User: The target is phosphohistidine phosphatase SixA from bacteria.

Target sequence: MRLYLVQHGEAHPEQVDPSRPLTEKGRKDVSKVAKFLEEAGIQIDTVWHSTKTRAIQTAEILAEAIKAKNIEQKEGLTPNDSVGTFKEELASREKDLMIVGHLPFLQKLASLLLTGSESQDLVAFQQAGIVCLEREQGKWQITWMIIPELIA

Starting binder: MSEEERKRRRRRRILEFQQEARREIRELFRRMGIDSPEEEQEALTALFQMANEYLKQYGNTEEGFVTVRRMIRRYLDALAEALEER

Predicted structure:
Amino acid sequence: MRLYLVQHGEAHPEQVDPSRPLTEKGRKDVSKVAKFLEEAGIQIDTVWHSTKTRAIQTAEILAEAIKAKNIEQKEGLTPNDSVGTFKEELASREKDLMIVGHLPFLQKLASLLLTGSESQDLVAFQQAGIVCLEREQGKWQITWMIIPELIA
Amino acid sequence: MSEEERKRRRRRRILEFQQEARREIRELFRRMGIDSPEEEQEALTALFQMANEYLKQYGNTEEGFVTVRRMIRRYLDALAEALEER
Repeated sequence: MRLYLVQHGEAHPEQVDPSRPLTEKGRKDVSKVAKFLEEAGIQIDTVWHSTKTRAIQTAEILAEAIKAKNIEQKEGLTPNDSVGTFKEELASREKDLMIVGHLPFLQKLASLLLTGSESQDLVAFQQAGIVCLEREQGKWQITWMIIPELIA
Repeated sequence: MSEEERKRRRRRRILEFQQEARREIRELFRRMGIDSPEEEQEALTALFQMANEYLKQYGNTEEGFVTVRRMIRRYLDALAEALEER
């Protein structure tokens, strides 16, 4: 089972727009990553995203490129939500999944899955970046990670 | 070669590069008989993050990929030496 963890693209600060939508740069970065996924032939049926506008917009762009059939707003994916319940849900999941969310949530989730401790600062996420994890025989491994700056 | 074809080739190289490096770390831990998933994931994550930083610095050129591959080899050699000293 493959898990794709995505930090939302660059968003406007709250002072500029209270809903904090993606900036022009944020949309361009997410679109680069979307093109990368499409060309790699990566298809993911299900996308979970947080309630935040920046996560919704990021998920919408990526979902088209990966031909997602199920795009779901999930409670419990905001920056400071607990990661423990998602570990249990993900442990039994067989279908590939993309999660579009935030820091520190994604960093804590990745550390928890990879090492058993959410308190390690193991994985450095970047906005519009993707970290790919794979569960094989009940164990999680990092398989690759991509940031938009690598994609011309 | 068109600009789009060059971009597509560079994108493919990023994944191939990371998969090659991942295979080398997994083989190293297997060869040393080290059963520590946590240490292996720390090494893999450090490698991917280092590779991404070097690719940002040196760019997606032929010379850049040669430079980054050499730096990854040095990391793998240092890791192997550190594991042997345990």

All structures and binding effects discussed here come from computation rather than measurement.

The first round is R26K, in the binder's first helix, where the arginine only grazes the target's E136 and Q141. What happens?

Reply: Predicted affinity holds steady, and the starting design remains the template. K26 forms a hydrogen bond to Q141, but either long, positive side chain seems to suit this peripheral spot.

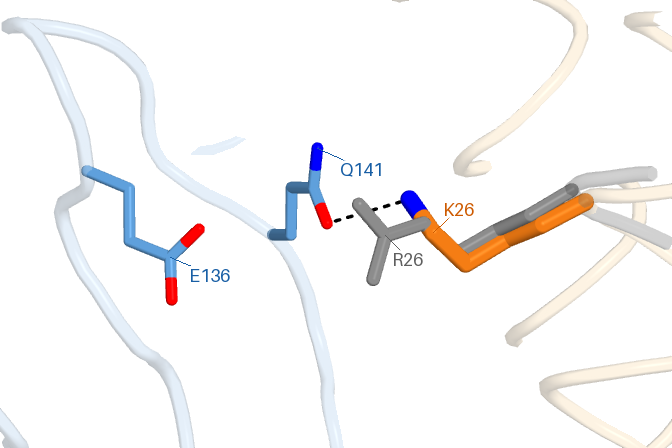
R26K beside target E136 and Q141, with the old side chain gray, the new one orange and target residues blue. Here and below, any dashes link polar atoms that lie close in one sampled model; a bond that most other predictions lack is treated as absent in the text.

User: What about R22S, a turn earlier? The arginine hydrogen-bonds to target Q141 and rests against T143.

Reply: Predicted affinity falls sharply. S22 just brushes I142 and T143, probably too short to replace the arginine, and the binder's Q19 loses its hydrogen bond to the T143 backbone.

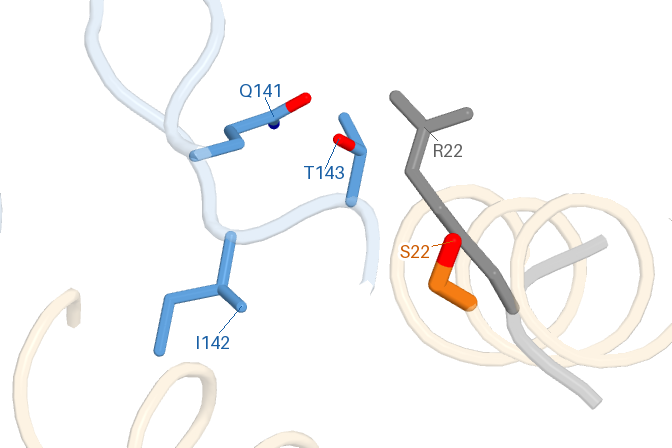
R22S with target Q141, I142 and T143.

User: Next come R11A, P37D, F48R and N60A together. R11 touches target F36 and forms a salt bridge with E39, while F48, in the second helix, covers target I142 through M145. P37 and N60 have no stable contacts.

Reply: This variant ranks far lower, with no reliable bound structure. Putting a charge on the largely nonpolar strand beneath F48 is a plausible cause, but no edit is isolated.

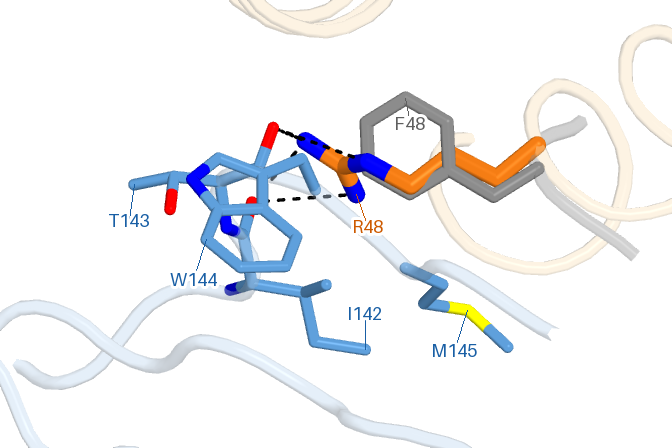
F48R with target I142, T143, W144 and M145.

User: And N60E alone, at that loop position with no lasting target contact?

Reply: It comes out behind in the prediction. E60 makes no stable contact either, so the contacts leave the drop unexplained.

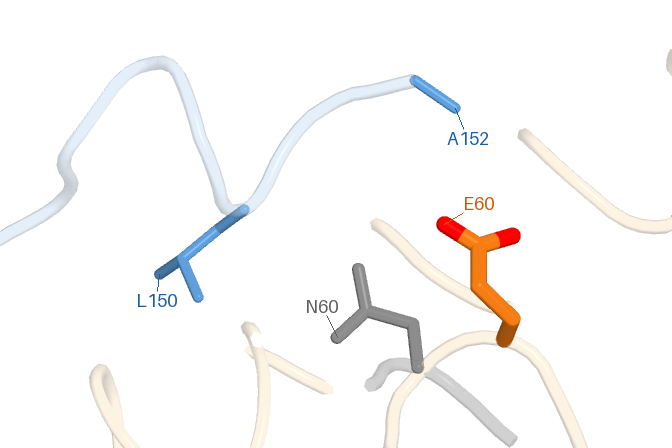
N60E with target L150 and A152.

User: How do R26T, E42Y, L44M and T45S fare? R26 skims target E136 and Q141. In the second helix, E42 touches target L122, L44 touches I142, and T45 touches L122 and V123.

Reply: They rank level with the template and are not kept. Y42 stays against L122 and hydrogen-bonds to Q120, and S45 bonds to the L122 backbone. However, T26 loses contact, M44 hardly reaches I142, and the binder's Q49 loses its bond to the A124 backbone. Gains and losses may cancel.

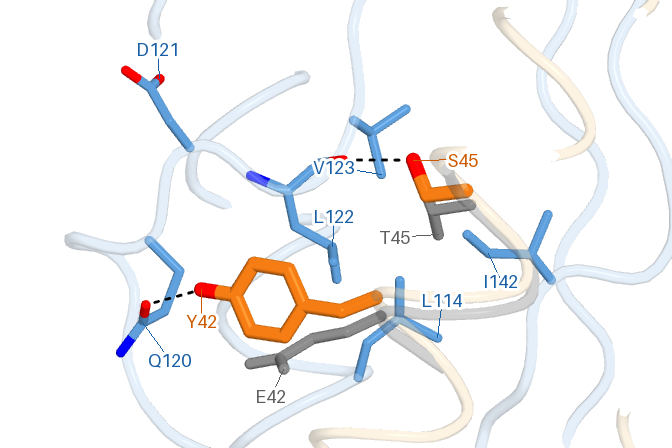
T45S and E42Y with target L114, Q120, D121, L122, V123 and I142.

User: Now L15R, Q41H, L44Q and L55M. L15 lies against target F36 and W144. Q41 contacts L114 and Q141 and hydrogen-bonds to the I142 backbone. L44 touches I142, and L55 grazes L150.

Reply: Predicted affinity falls steeply, and no trustworthy complex emerges. Replacing L15 and L44 with charged or polar residues could spoil hydrophobic packing, though the blame cannot be assigned to one edit.

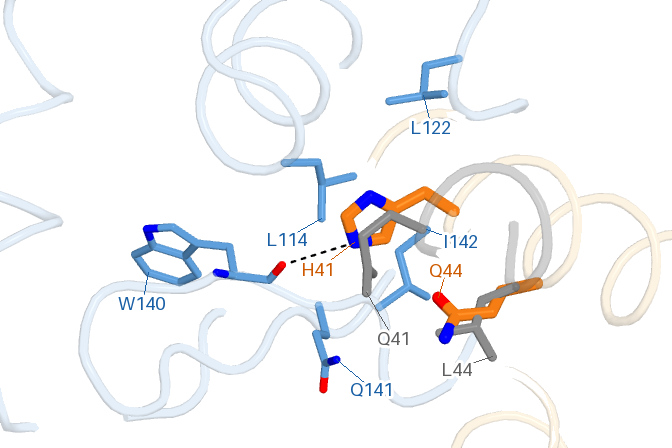
Q41H and L44Q with target L114, L122, W140, Q141 and I142.

User: What does R22V do to the arginine's contacts with target Q141 and T143?

Reply: The design ranks lower. V22 still touches T143 but cannot hydrogen-bond to Q141, and the binder's Q19 and Q41 lose their bonds to the target backbone. The arginine may help hold this polar network together.

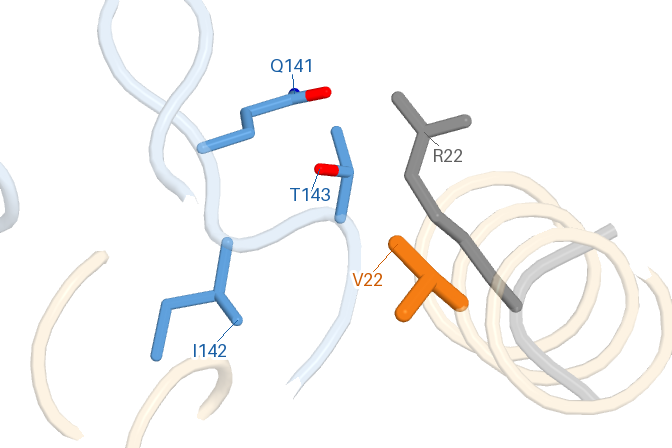
R22V with target Q141, I142 and T143.

User: Then Q49R, in the second helix. The glutamine hydrogen-bonds to the backbone of target A124 and nestles against A124 and M145.

Reply: It comes out far behind in the prediction. R49 only brushes M145, and the binder's T45 loses contact with V123. Arginine can donate hydrogen bonds, but its length and charge apparently fit poorly here.

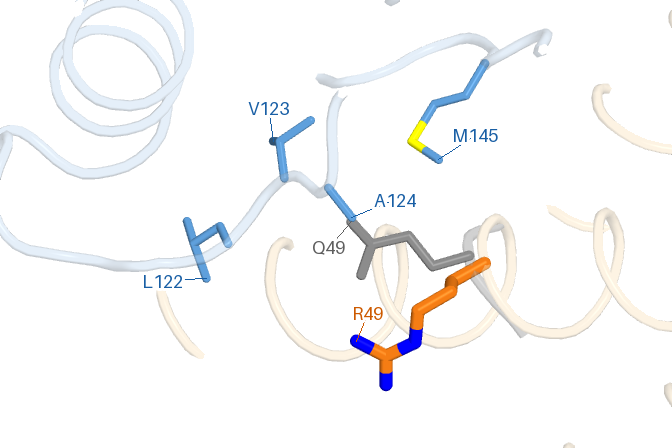
Q49R with target L122, V123, A124 and M145.

User: Would Q49I behave differently against target A124 and M145?

Reply: Again predicted affinity falls a long way. I49 makes only glancing contact with both, and its side chain cannot form the backbone bond. The binder's L44 and T45 also slip off I142 and V123, respectively, suggesting that the glutamine helps seat this helix.

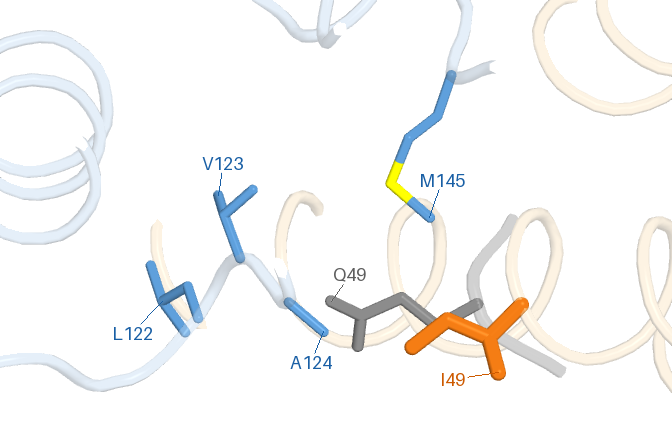
Q49I with target L122, V123, A124 and M145.

User: How about R22L, again replacing the arginine that meets target Q141 and T143?

Reply: It ranks much lower. L22 keeps the T143 contact, but the second helix loses packing against target L122, V123 and I142. As with serine and valine, the binder's R26 picks up a hydrogen bond to Q141 without rescuing the design. Position 22 seems to need both reach and a polar tip.

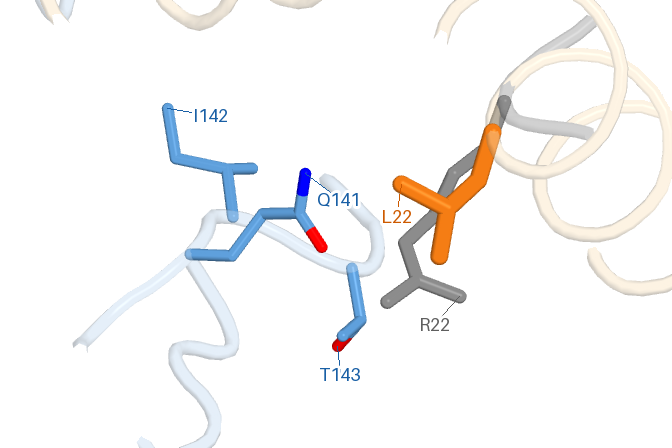
R22L with target Q141, I142 and T143.

User: Next is T45I. The threonine sits against target L122 and V123.

Reply: Predicted affinity rises, and this becomes the template. I45 keeps those contacts and also reaches I142. Isoleucine is branched like threonine but larger and without the hydroxyl, which probably suits this hydrophobic patch.

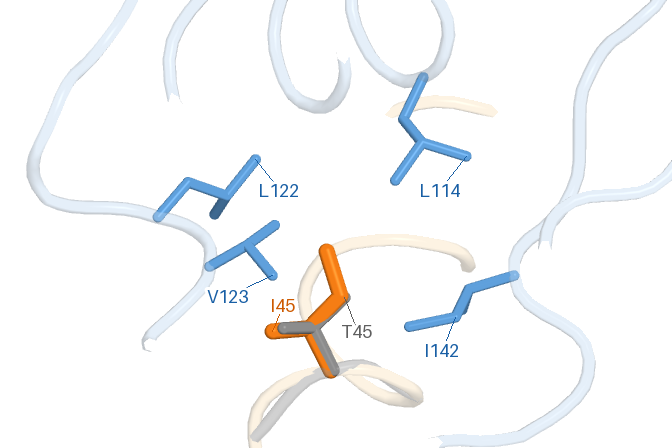
T45I with target L114, L122, V123 and I142.

User: On that template, what about Q49W? The glutamine bonds to the target's A124 backbone and touches M145.

Reply: It comes out behind in the prediction. W49 leans on A124 but gives up the hydrogen bond and the M145 contact. Like arginine and isoleucine, it apparently cannot reproduce the fit of glutamine's amide.

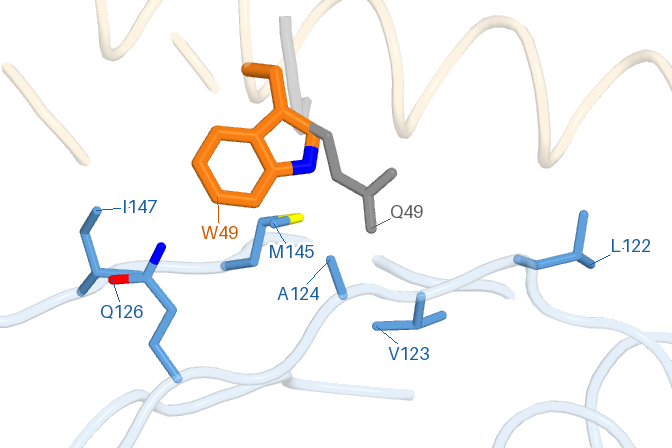
Q49W with target L122, V123, A124, Q126, M145 and I147.

User: Now Q41K, L44K, F48Y and Q49E. Q41 and Q49 bond to the target backbone at I142 and A124, L44 touches I142, and F48 spans I142 through M145.

Reply: Predicted affinity falls heavily, with no dependable binding arrangement. The set puts charges on a largely nonpolar surface and removes hydrogen-bond-donating amides. Either could matter, and F48Y cannot be judged separately.

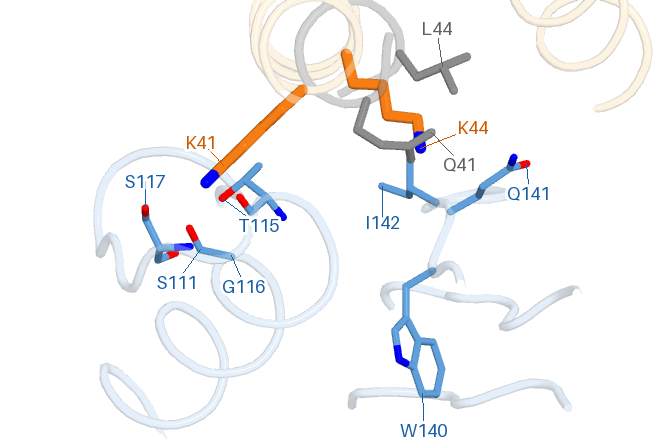
Q41K and L44K, laid onto the template's pose, with target S111, T115, G116, S117, W140, Q141 and I142.

User: What about N52F, further along the second helix? The asparagine hydrogen-bonds to the target's M145 backbone and touches L150.

Reply: This ranks far lower, and the complex cannot be modelled with confidence. A phenyl ring cannot make that bond and may be too bulky so close to the target backbone.

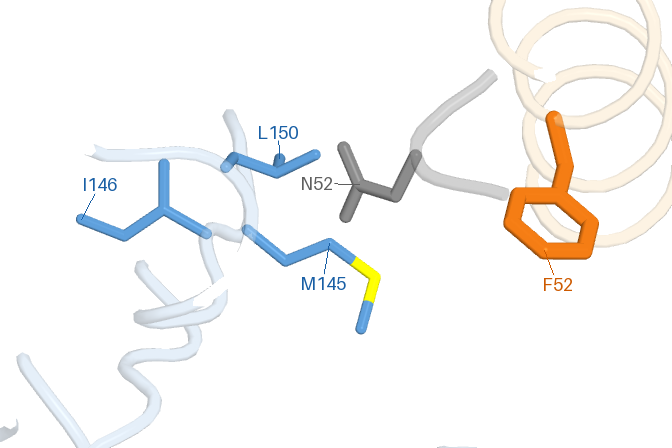
N52F, laid onto the template's pose, with target M145, I146 and L150.

User: And L44I, where the leucine rests on target I142?

Reply: It comes out ahead in the prediction and becomes the template, alongside T45I. I44 still contacts I142, while the binder's I14 gains a contact with I146. The different branching may settle the helices a little differently, but the contacts offer no firm explanation.

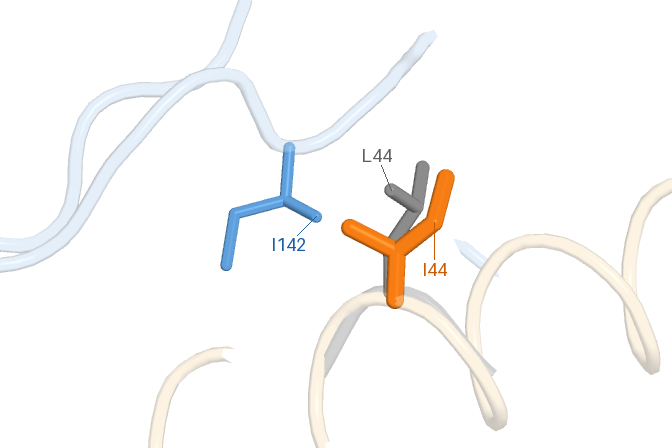
L44I with target I142.

User: The next round combines K7R, R11A, P37H and I72E. K7 touches target A152, and R11 touches F36 and pairs with E39. Neither P37 nor I72, in the third helix, has a stable target contact.

Reply: Predicted affinity rises, and all four edits enter the template. R7 takes over the salt bridge to E39, despite lying near the target's positive K35. A11 fits against F36, E39 and A40, and the binder's I14 shifts from I146 and L150 to F36. H37 touches K139 and hydrogen-bonds to the W140 backbone, while E72 stays off the interface.

A closer-fitting first helix and the histidine's new bond could both help, but neither is isolated. R11A was also in the third round's much lower-ranked set, which shows how little a combination says about one member.

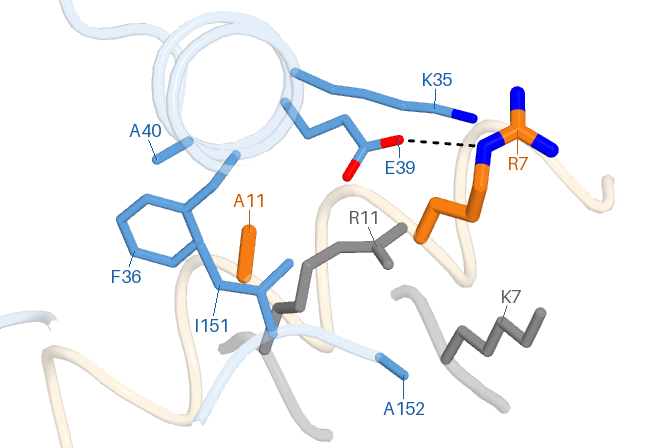
R11A and K7R with target K35, F36, E39, A40, I151 and A152.

User: What happens with A11Q, given the alanine's contacts with target F36, E39 and A40?

Reply: Predicted affinity is essentially unchanged, so alanine stays. Q11 touches only F36, while the binder's E4 regains a salt bridge with K35 and R7 contacts A152. This end of the helix seems able to accommodate a larger residue.

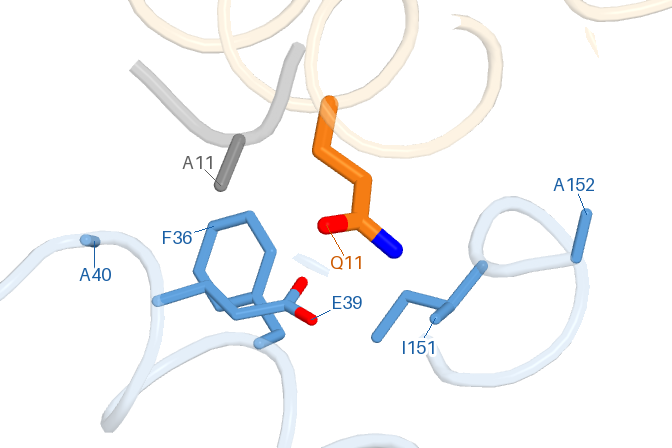
A11Q with target F36, E39, A40, I151 and A152.

User: How about Q19M, N52T, E53K and L55F? Q19 bonds to the target's T143 backbone, N52 bonds to the M145 backbone, N52 and L55 touch L150, and E53 has no lasting contact.

Reply: The variant comes out even in the prediction and is not adopted. M19 only skims T143, T52 touches I147, F55 stays on L150, and K53 remains uninvolved. The backbone bonds from positions 19 and 52 are gone, so they seem dispensable in this combination. That makes bulk a likelier explanation for N52F than the lost bond alone.

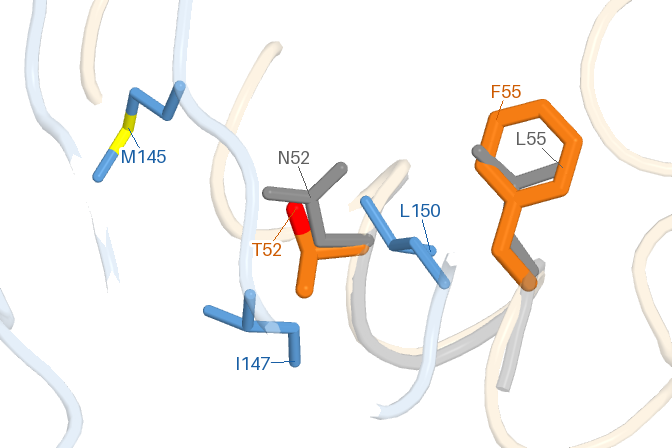
N52T and L55F with target M145, I147 and L150.

User: And I45V, where isoleucine contacts target L122, V123 and I142?

Reply: It ranks about the same, leaving the template as it is. V45 keeps the same partners, suggesting that nonpolar character matters more here than the extra carbon.

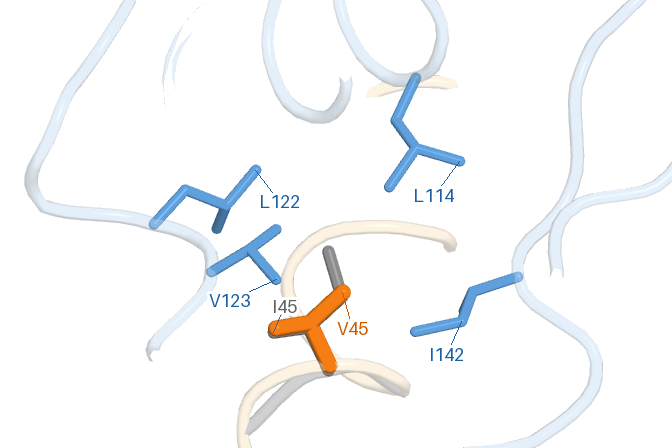
I45V with target L114, L122, V123 and I142.

User: Which design is best overall, and what does this target want from a binder?

Reply: The best carries K7R, R11A, P37H, L44I, T45I and I72E. It ranks far higher than the start in the prediction, with a confidently modelled interface.

Final binder: MSEEERRRRRARRILEFQQEARREIRELFRRMGIDSHEEEQEAIIALFQMANEYLKQYGNTEEGFVTVRRMERRYLDALAEALEER

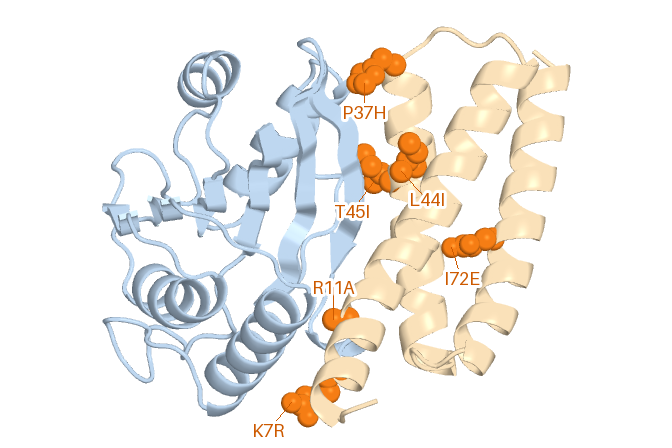
The final complex, with the target pale blue, the binder pale orange and side chains that differ from the start as orange spheres.

The predictions favor a hydrophobic center laid over the target's I142 to M145 strand and nearby L122, V123 and F36. On the binder, that means isoleucine at 44 and isoleucine or valine at 45. F48 and L15 complete the center, although they were only ever changed in combinations.

Around it, the predictions favor specific polar side chains: R22 reaching target Q141, and Q49 meeting the A124 backbone. The binder's Q18, Q41 and H37 add modelled backbone bonds whose separate value is unknown. Position 52 appears to suit a small polar residue, and R7 supplies a positive partner for target E39. There is more freedom at 11, which takes alanine or glutamine, and at 26, which takes arginine or lysine.

The predictions argue against short or nonpolar replacements for R22, against arginine, isoleucine or tryptophan at 49, and against phenylalanine at 52 or glutamate at 60. Less directly, they also argue against placing charges in the hydrophobic center.